# Side chains at the interface of a peroxiredoxin minibinder

The binder covers a surface made of strands, flanking helices and connecting loops on a peroxiredoxin family protein from Chitinophaga. It is a 67-residue minibinder that meets this surface with a helix and a small sheet.

Target sequence: MVVIVFSVDCDHCKHLTTDIIKNIDKFKNKQVLMITPFGPQPMAQYYSDFKIANYPTITMASEPTRQIMYFYNLKEFPGVYFYDKKGNLIEKHFEGGVTAADLLK

Starting binder: QKEEISEETLKILKKILKEMMKNKLFKNEEEKRPFAIIKKSEKGIEIYDISVDKDGKPVLKFEFTIN

Modelled complex:
Amino acid sequence: MVVIVFSVDCDHCKHLTTDIIKNIDKFKNKQVLMITPFGPQPMAQYYSDFKIANYPTITMASEPTRQIMYFYNLKEFPGVYFYDKKGNLIEKHFEGGVTAADLLK
Amino acid sequence: QKEEISEETLKILKKILKEMMKNKLFKNEEEKRPFAIIKKSEKGIEIYDISVDKDGKPVLKFEFTIN
Repeated sequence: MVVIVFSVDCDHCKHLTTDIIKNIDKFKNKQVLMITPFGPQPMAQYYSDFKIANYPTITMASEPTRQIMYFYNLKEFPGVYFYDKKGNLIEKHFEGGVTAADLLK
Repeated sequence: QKEEISEETLKILKKILKEMMKNKLFKNEEEKRPFAIIKKSEKGIEIYDISVDKDGKPVLKFEFTIN
């Protein structure tokens, strides 16, 4: 499972989102959880703009206290974090210019 | 089928929340539910928070609709 911490204003984040959607057939067995530190209203705009509702393997959530950024020690959006089948955080992660291919490894 | 959030995803969200609280980010505050989870339905765009039932299972609680 992949967790993506993103900003609604971030070009790298928008590029990654588009790249995931372009390759959505490769994600049919991999859950993607997208979390933004922006509030529900800016998140809803992003969700609508990218038609996230069409992709059942993508879940989107807002964490407006921004604690998620400190939890992962995130310095650059998007942050990408991997969880194993037991739900444990794997030590592999990415920040910045990430592609859908990077999520599938 | 667009409205179902997987059990795997819900368990991971719960785990992240618990780890954040364990790291003292929310330790002595009134109970906080930091996640607003978005779903599309016939009624529009709906916002849910995540809570835990008496068996420790994550459950979604409807909060409001965005027009």

All structures and outcomes here are computed rather than measured, with changes in binding inferred from how a model rates each variant's interface. Every substitution is in the binder, and each trial is built on and compared with the current lead, the best design so far.

## The binder's sheet

Q: What happens with A36R in the first strand and I45L in the second?

A: Predicted binding is improved, and both are carried forward. Arg36 keeps the backbone hydrogen bond to target Ser62 and also reaches target Pro40. Leu45 rests on target Ala44 and Tyr47, which isoleucine only grazed, although binder Lys40 stops packing on Tyr47. Either added contact could account for the gain.

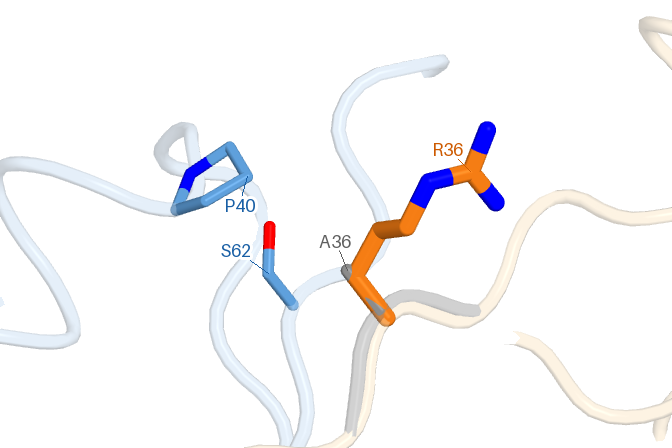
A36R near target Pro40 and Ser62, with the old side chain gray, the new one orange and target residues blue. Dashes in these pictures mark polar contacts in a single prediction; the text counts only contacts that most of the models share.

Q: How does K15Q in the first helix fare with I66N in the third strand?

A: The modelled interaction gets weaker, so the current lead stays. Gln15 still hydrogen-bonds to the backbone of target Gly87 but lacks lysine's packing there and its bond to target Asn88. Asn66 trades packing on target Pro40, Gln41 and Ala44 for a hydrogen bond to Gln41, perhaps a poor exchange.

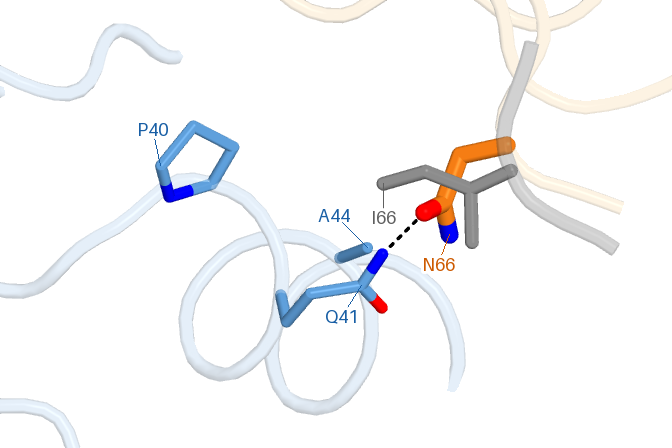
I66N beside target Pro40, Gln41 and Ala44.

Q: What about I37L and L45Y, in the first and second strands?

A: The pair is predicted to be neutral and is not kept. Residue 37 hardly meets the target in either form. Tyr45 keeps target Tyr47 and gives up Ala44 to pack on and hydrogen-bond to target Ser48, so gains and losses may cancel.

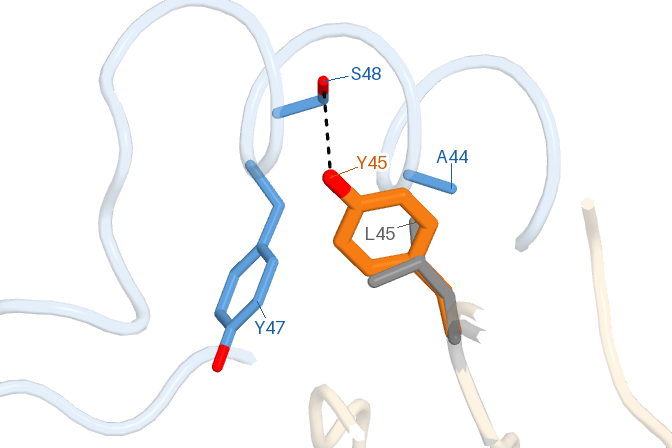
L45Y with target Ala44, Tyr47 and Ser48.

## The first helix and neighbouring contacts

Q: What follows from T9A and I12M in the first helix, plus F26L in a loop?

A: Predicted affinity increases, and all three join the current lead. Ala9 keeps target Thr59 but releases target Met1 and Leu33. Met12 picks up Leu33 and leaves target Gly87, while holding Met1 and Tyr83. Leu26 meets target Gln67, where phenylalanine had no steady contact. Flexible methionine may fill room left by the smaller alanine, though no substitution is tested alone.

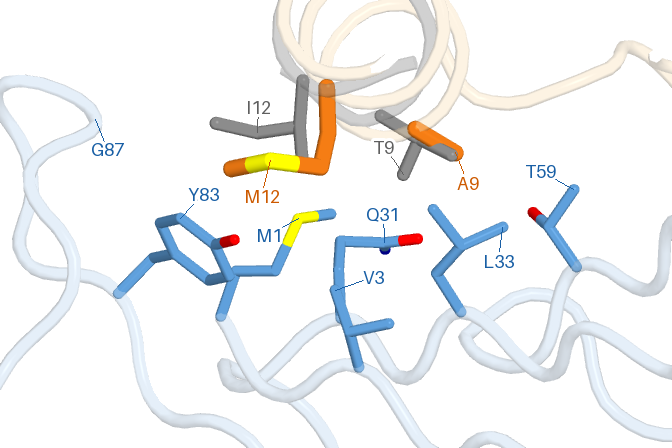
I12M and T9A among target Met1, Leu33, Thr59, Tyr83 and Gly87.

Q: What do N23K in the first helix and I50L in the second strand do?

A: They are predicted to stabilize the complex and are both adopted. Lys23 lies against target Phe71, which asparagine scarcely reached, plausibly using its long hydrocarbon stem to cover the ring. Residue 50 has no steady target contact before or after. Binder Glu31 also gains a hydrogen bond to target Gln67.

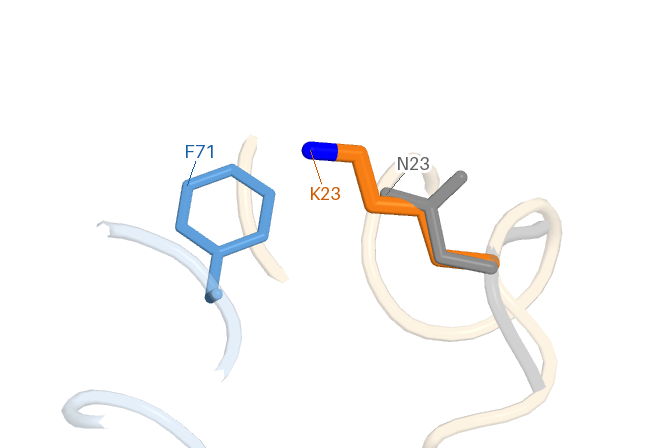
N23K next to target Phe71.

Q: How do F35W and R36K, neighbours in the first strand, perform?

A: Predicted binding is reduced, and both are dropped. Trp35 contacts target Ile35 and Glu63 just as phenylalanine did, and Lys36 retains target Pro40 and the Ser62 backbone bond while adding packing on Ser62. The cost may be indirect, since binder Glu31 loses target Thr65 and Gln67.

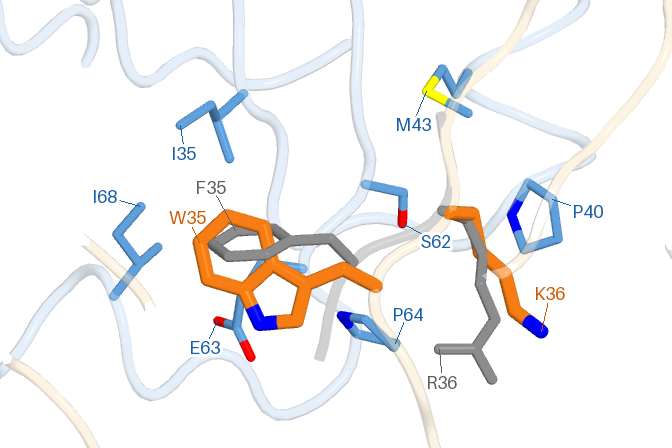
R36K and F35W near target Ile35, Pro40, Ser62 and Glu63.

Q: What is the effect of S6L and L25H, in loops on either side of the first helix?

A: The pair is predicted to be deleterious and is discarded. Leu6 cannot make serine's hydrogen bond to target Gln31, and the more polar His25 lets go of target Phe71. Neither finds a steady new partner, so both losses could matter.

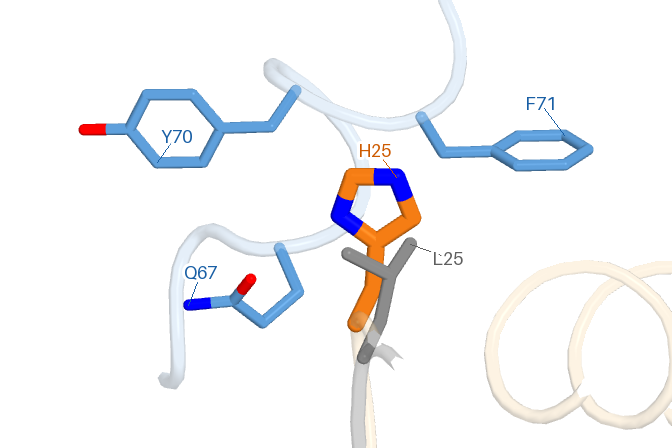
L25H by target Gln67, Tyr70 and Phe71.

Q: Where do M12F in the first helix and I66K in the third strand take the design?

A: Predicted affinity decreases, leaving the current lead in place. Phe12 reaches target Val3 but loses target Leu33, and binder Leu13 comes off target Ile35 and Ala61. Lys66 keeps target Gln41 and adds Ala44. The rigid ring may disturb the seating of the helix.

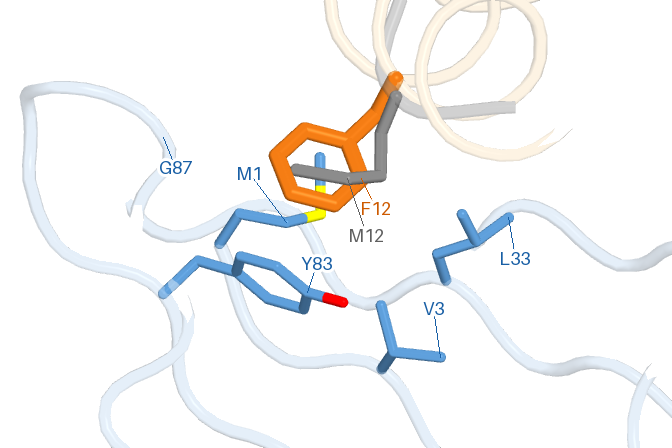
M12F among target Met1, Val3, Leu33 and Tyr83.

Q: And K23Y in the first helix, with K39Q in the first strand?

A: Predicted binding is essentially unchanged, and neither is retained. Tyr23 covers target Phe71 as lysine did, while residue 39 only brushes target Tyr47 either way. This suggests that reach matters more than charge at position 23.

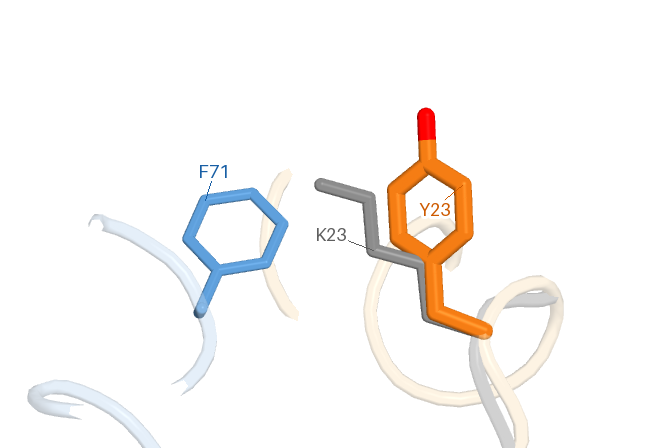
K23Y against target Phe71.

## The first strand and its surroundings

Q: What comes of P34A, in the loop before the first strand, and E46D in the second strand?

A: The modelled interaction gets stronger, and both are carried forward. Ala34 largely gives up proline's contact with target Glu63, and residue 46 stays clear of the target. The gains lie elsewhere: binder Leu25 meets target Tyr70, binder Phe35 meets target Ile68, and binder Arg36 meets target Pro64. Removing proline's ring may let these neighbours settle, though Asp46 could contribute.

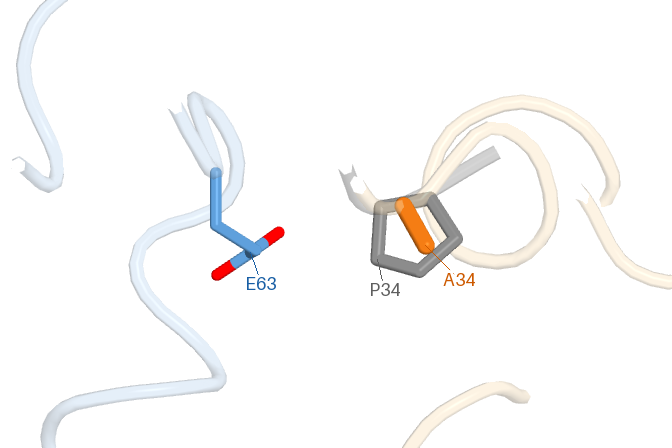
P34A beside target Glu63.

Q: How does the design respond to I16T in the first helix and A34E in the loop?

A: They are predicted to destabilize the complex and are set aside. Thr16 still touches target Phe71, but offers the ring less nonpolar surface. Glu34 packs on target Pro64, while binder Arg36 loses that contact and binder Leu25 loses target Tyr70. Either substitution could be responsible.

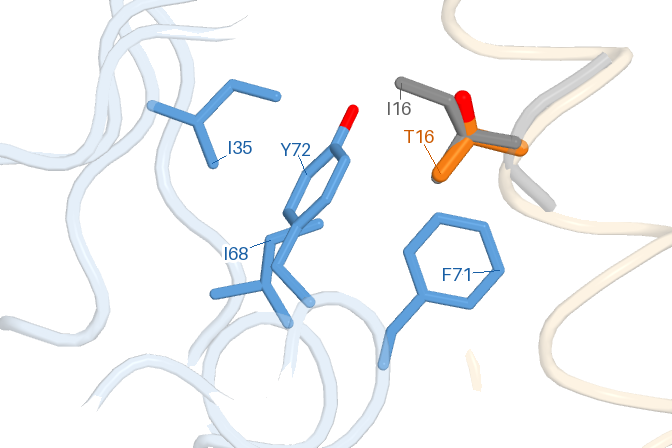
I16T near target Ile35, Ile68, Phe71 and Tyr72.

Q: What results from I38V in the first strand and F64M in the third?

A: The predicted effect is neutral, so the current lead stands. Val38 loses target Ala44 but keeps target Met43, Tyr47 and Met60, including the backbone bond to Met60. Residue 64 goes from grazing target Pro40 to no steady contact. A slightly smaller branched side chain seems sufficient at 38.

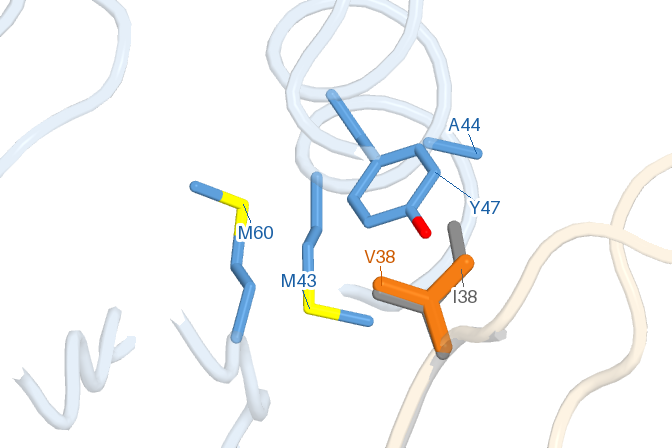
I38V with target Met43, Ala44, Tyr47 and Met60.

Q: What happens with M12I in the first helix and R36L in the first strand?

A: The modelled interaction weakens, and neither is kept. Ile12 matches methionine's contacts and adds target Gly87. Leu36 holds the backbone bond to target Ser62 but no longer packs on it. Binder Glu31 again loses target Thr65 and Gln67, as in the trial with Lys36, hinting that arginine supports this neighbouring contact.

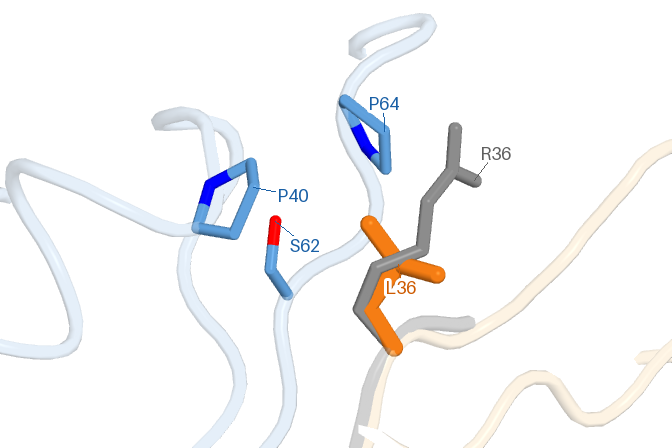
R36L near target Pro40, Ser62 and Pro64.

Q: How do A34I in the loop and I47V in the second strand fare?

A: Predicted affinity falls, and the current lead remains. Ile34 packs on target Glu63, but binder Phe35 loses target Ile68 and binder Glu31 loses target Gln67. Val47 forfeits only a glancing approach to target Pro40 and Met43. Bulk at 34 may displace more useful contacts.

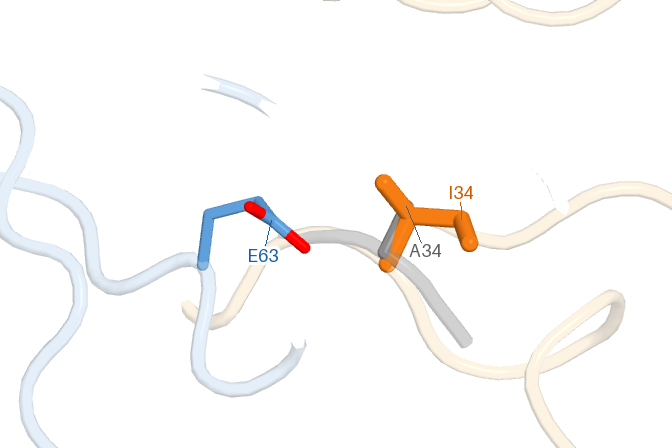
A34I next to target Glu63.

## The helices and adjoining positions

Q: What do M12K and L13M in the first helix do alongside E31D in the second?

A: The set is predicted to be deleterious and is not adopted. Lys12 keeps methionine's partners and hydrogen-bonds to the backbone of target Gly87, but brings charge to a largely nonpolar patch. Met13 retains target Leu33 while losing Ile35 and Ala61. The shorter Asp31 hardly reaches target Thr65 and Gln67. Any of these could contribute.

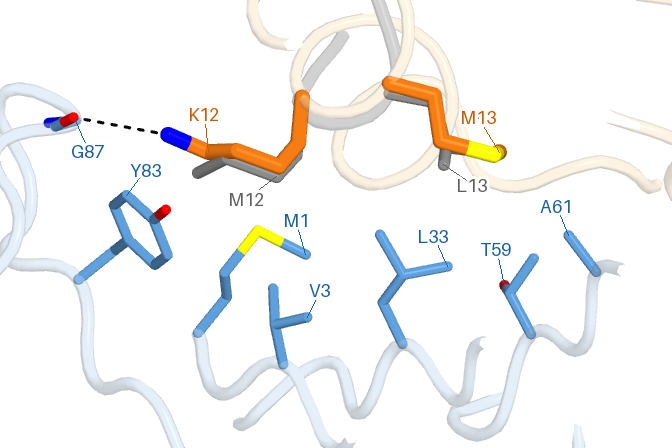
M12K and L13M among target Met1, Leu33, Ala61, Tyr83 and Gly87.

Q: What about E8L and M12L in the first helix, with I38M in the first strand?

A: Predicted binding is reduced, so all are dropped. Leu8 loses target Met1, and Leu12 loses target Leu33. Met38 keeps the backbone bond to target Met60 without packing on it, and binder Lys40 loses its hydrogen bond to target Tyr47. Hydrophobicity alone apparently cannot replace a matching shape.

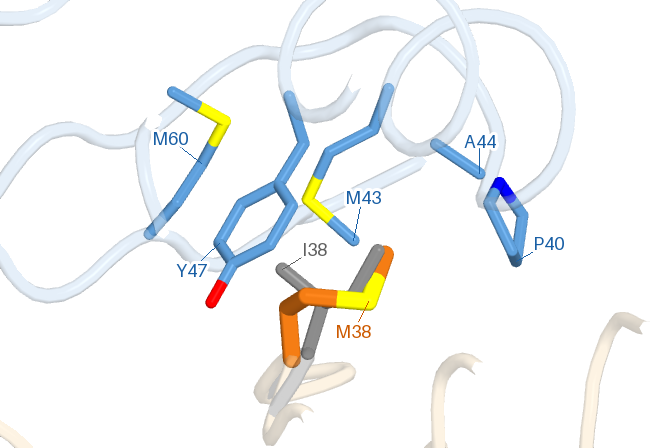
I38M near target Met43, Ala44, Tyr47 and Met60.

Q: What follows from M20F in the first helix, with F35H and I37K in the first strand?

A: Predicted affinity decreases sharply, and the set is discarded. The variant cannot be placed reliably on the target, so its contacts are unknown. In the current lead, Met20 touches target Gln67, Ile68 and Phe71, Phe35 touches target Ile35, Glu63 and Ile68, and Ile37 is marginal. A bulky ring at 20 and polar side chains in the strand might disrupt this packing or the binder's fold.

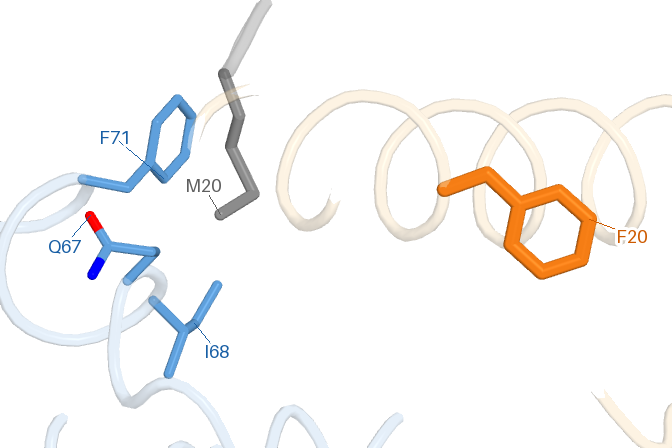
M20F near target Gln67, Ile68 and Phe71, with the variant laid onto the earlier design's pose.

Q: How do L25I in a loop and E31N in the second helix perform?

A: They are predicted to destabilize the complex and are not retained. Ile25 keeps target Phe71 but exchanges Tyr70 for Gln67. Asn31 loses target Thr65 and Gln67. Like aspartate, it may simply be too short.

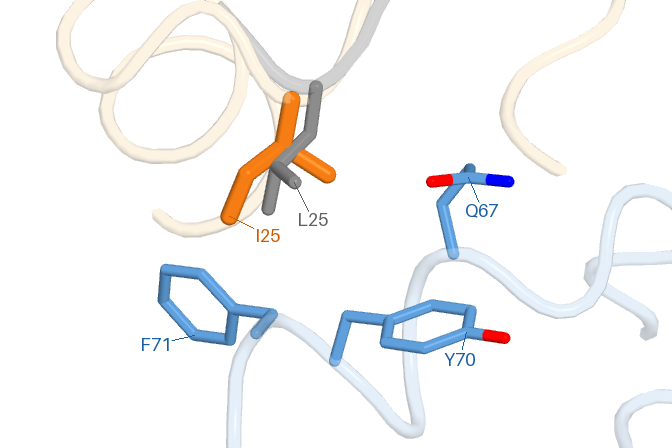
L25I by target Gln67, Tyr70 and Phe71.

Q: What is the effect of E8Q in the first helix and A34L in the loop?

A: The modelled interaction gets weaker, and the current lead stays. Gln8 keeps target Gln31 but loses Met1. Leu34 packs on target Glu63, while binder Leu25 loses target Tyr70 and binder Phe35 loses target Ile68. This fits crowding at 34, though Gln8 may share the cost.

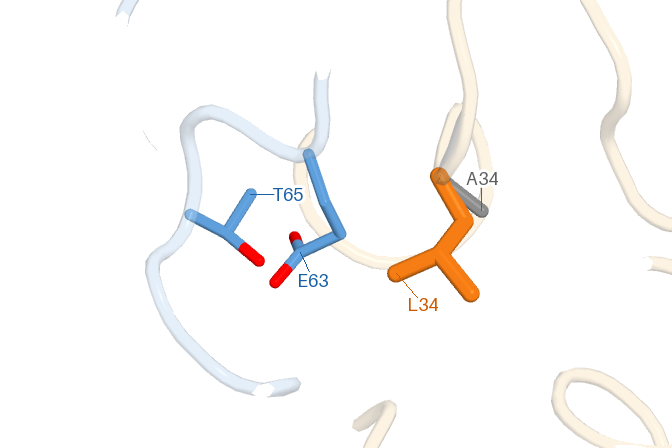
A34L beside target Glu63 and Thr65.

## The whole interface

The best design carries T9A, I12M, N23K, F26L, P34A, A36R, I45L, E46D and I50L. Its predicted binding is greatly improved over the start, and its interface is modelled with confidence.

Final binder: QKEEISEEALKMLKKILKEMMKKKLLKNEEEKRAFRIIKKSEKGLDIYDLSVDKDGKPVLKFEFTIN

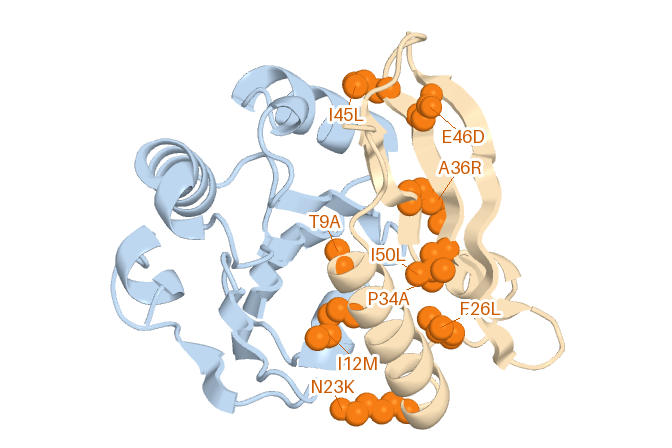
The final complex, with the target pale blue, the binder pale orange and side chains that differ from the start as orange spheres.

Because substitutions come in groups, preferences at single positions are inferences. Along the first helix, the predictions favor small Ala9 with flexible Met12 and nonpolar Leu13, covering target Met1, Leu33, Ile35 and Tyr83. Binder Ser6 and Glu8 supply polar side chains beside target Gln31. Target Phe71 is best covered by nonpolar binder Ile16, Met20 and Leu25, together with a long side chain at 23, either lysine or tyrosine.

In the sheet, the predictions favor backbone pairing of binder residues 36 and 38 with target Ser62 and Met60. The preferred side chains are phenylalanine at 35, arginine at 36, isoleucine or valine at 38, and leucine or tyrosine at 45 against target Tyr47. Just before the sheet, they favor small Ala34 and a Glu31 long enough to reach target Thr65 and Gln67.

They argue against bulk at 34, shortening residue 31, replacing Met12, and adding polarity at 16, 25 or 66. Above all, they disfavor combining a ring at 20 with polar residues at 35 and 37.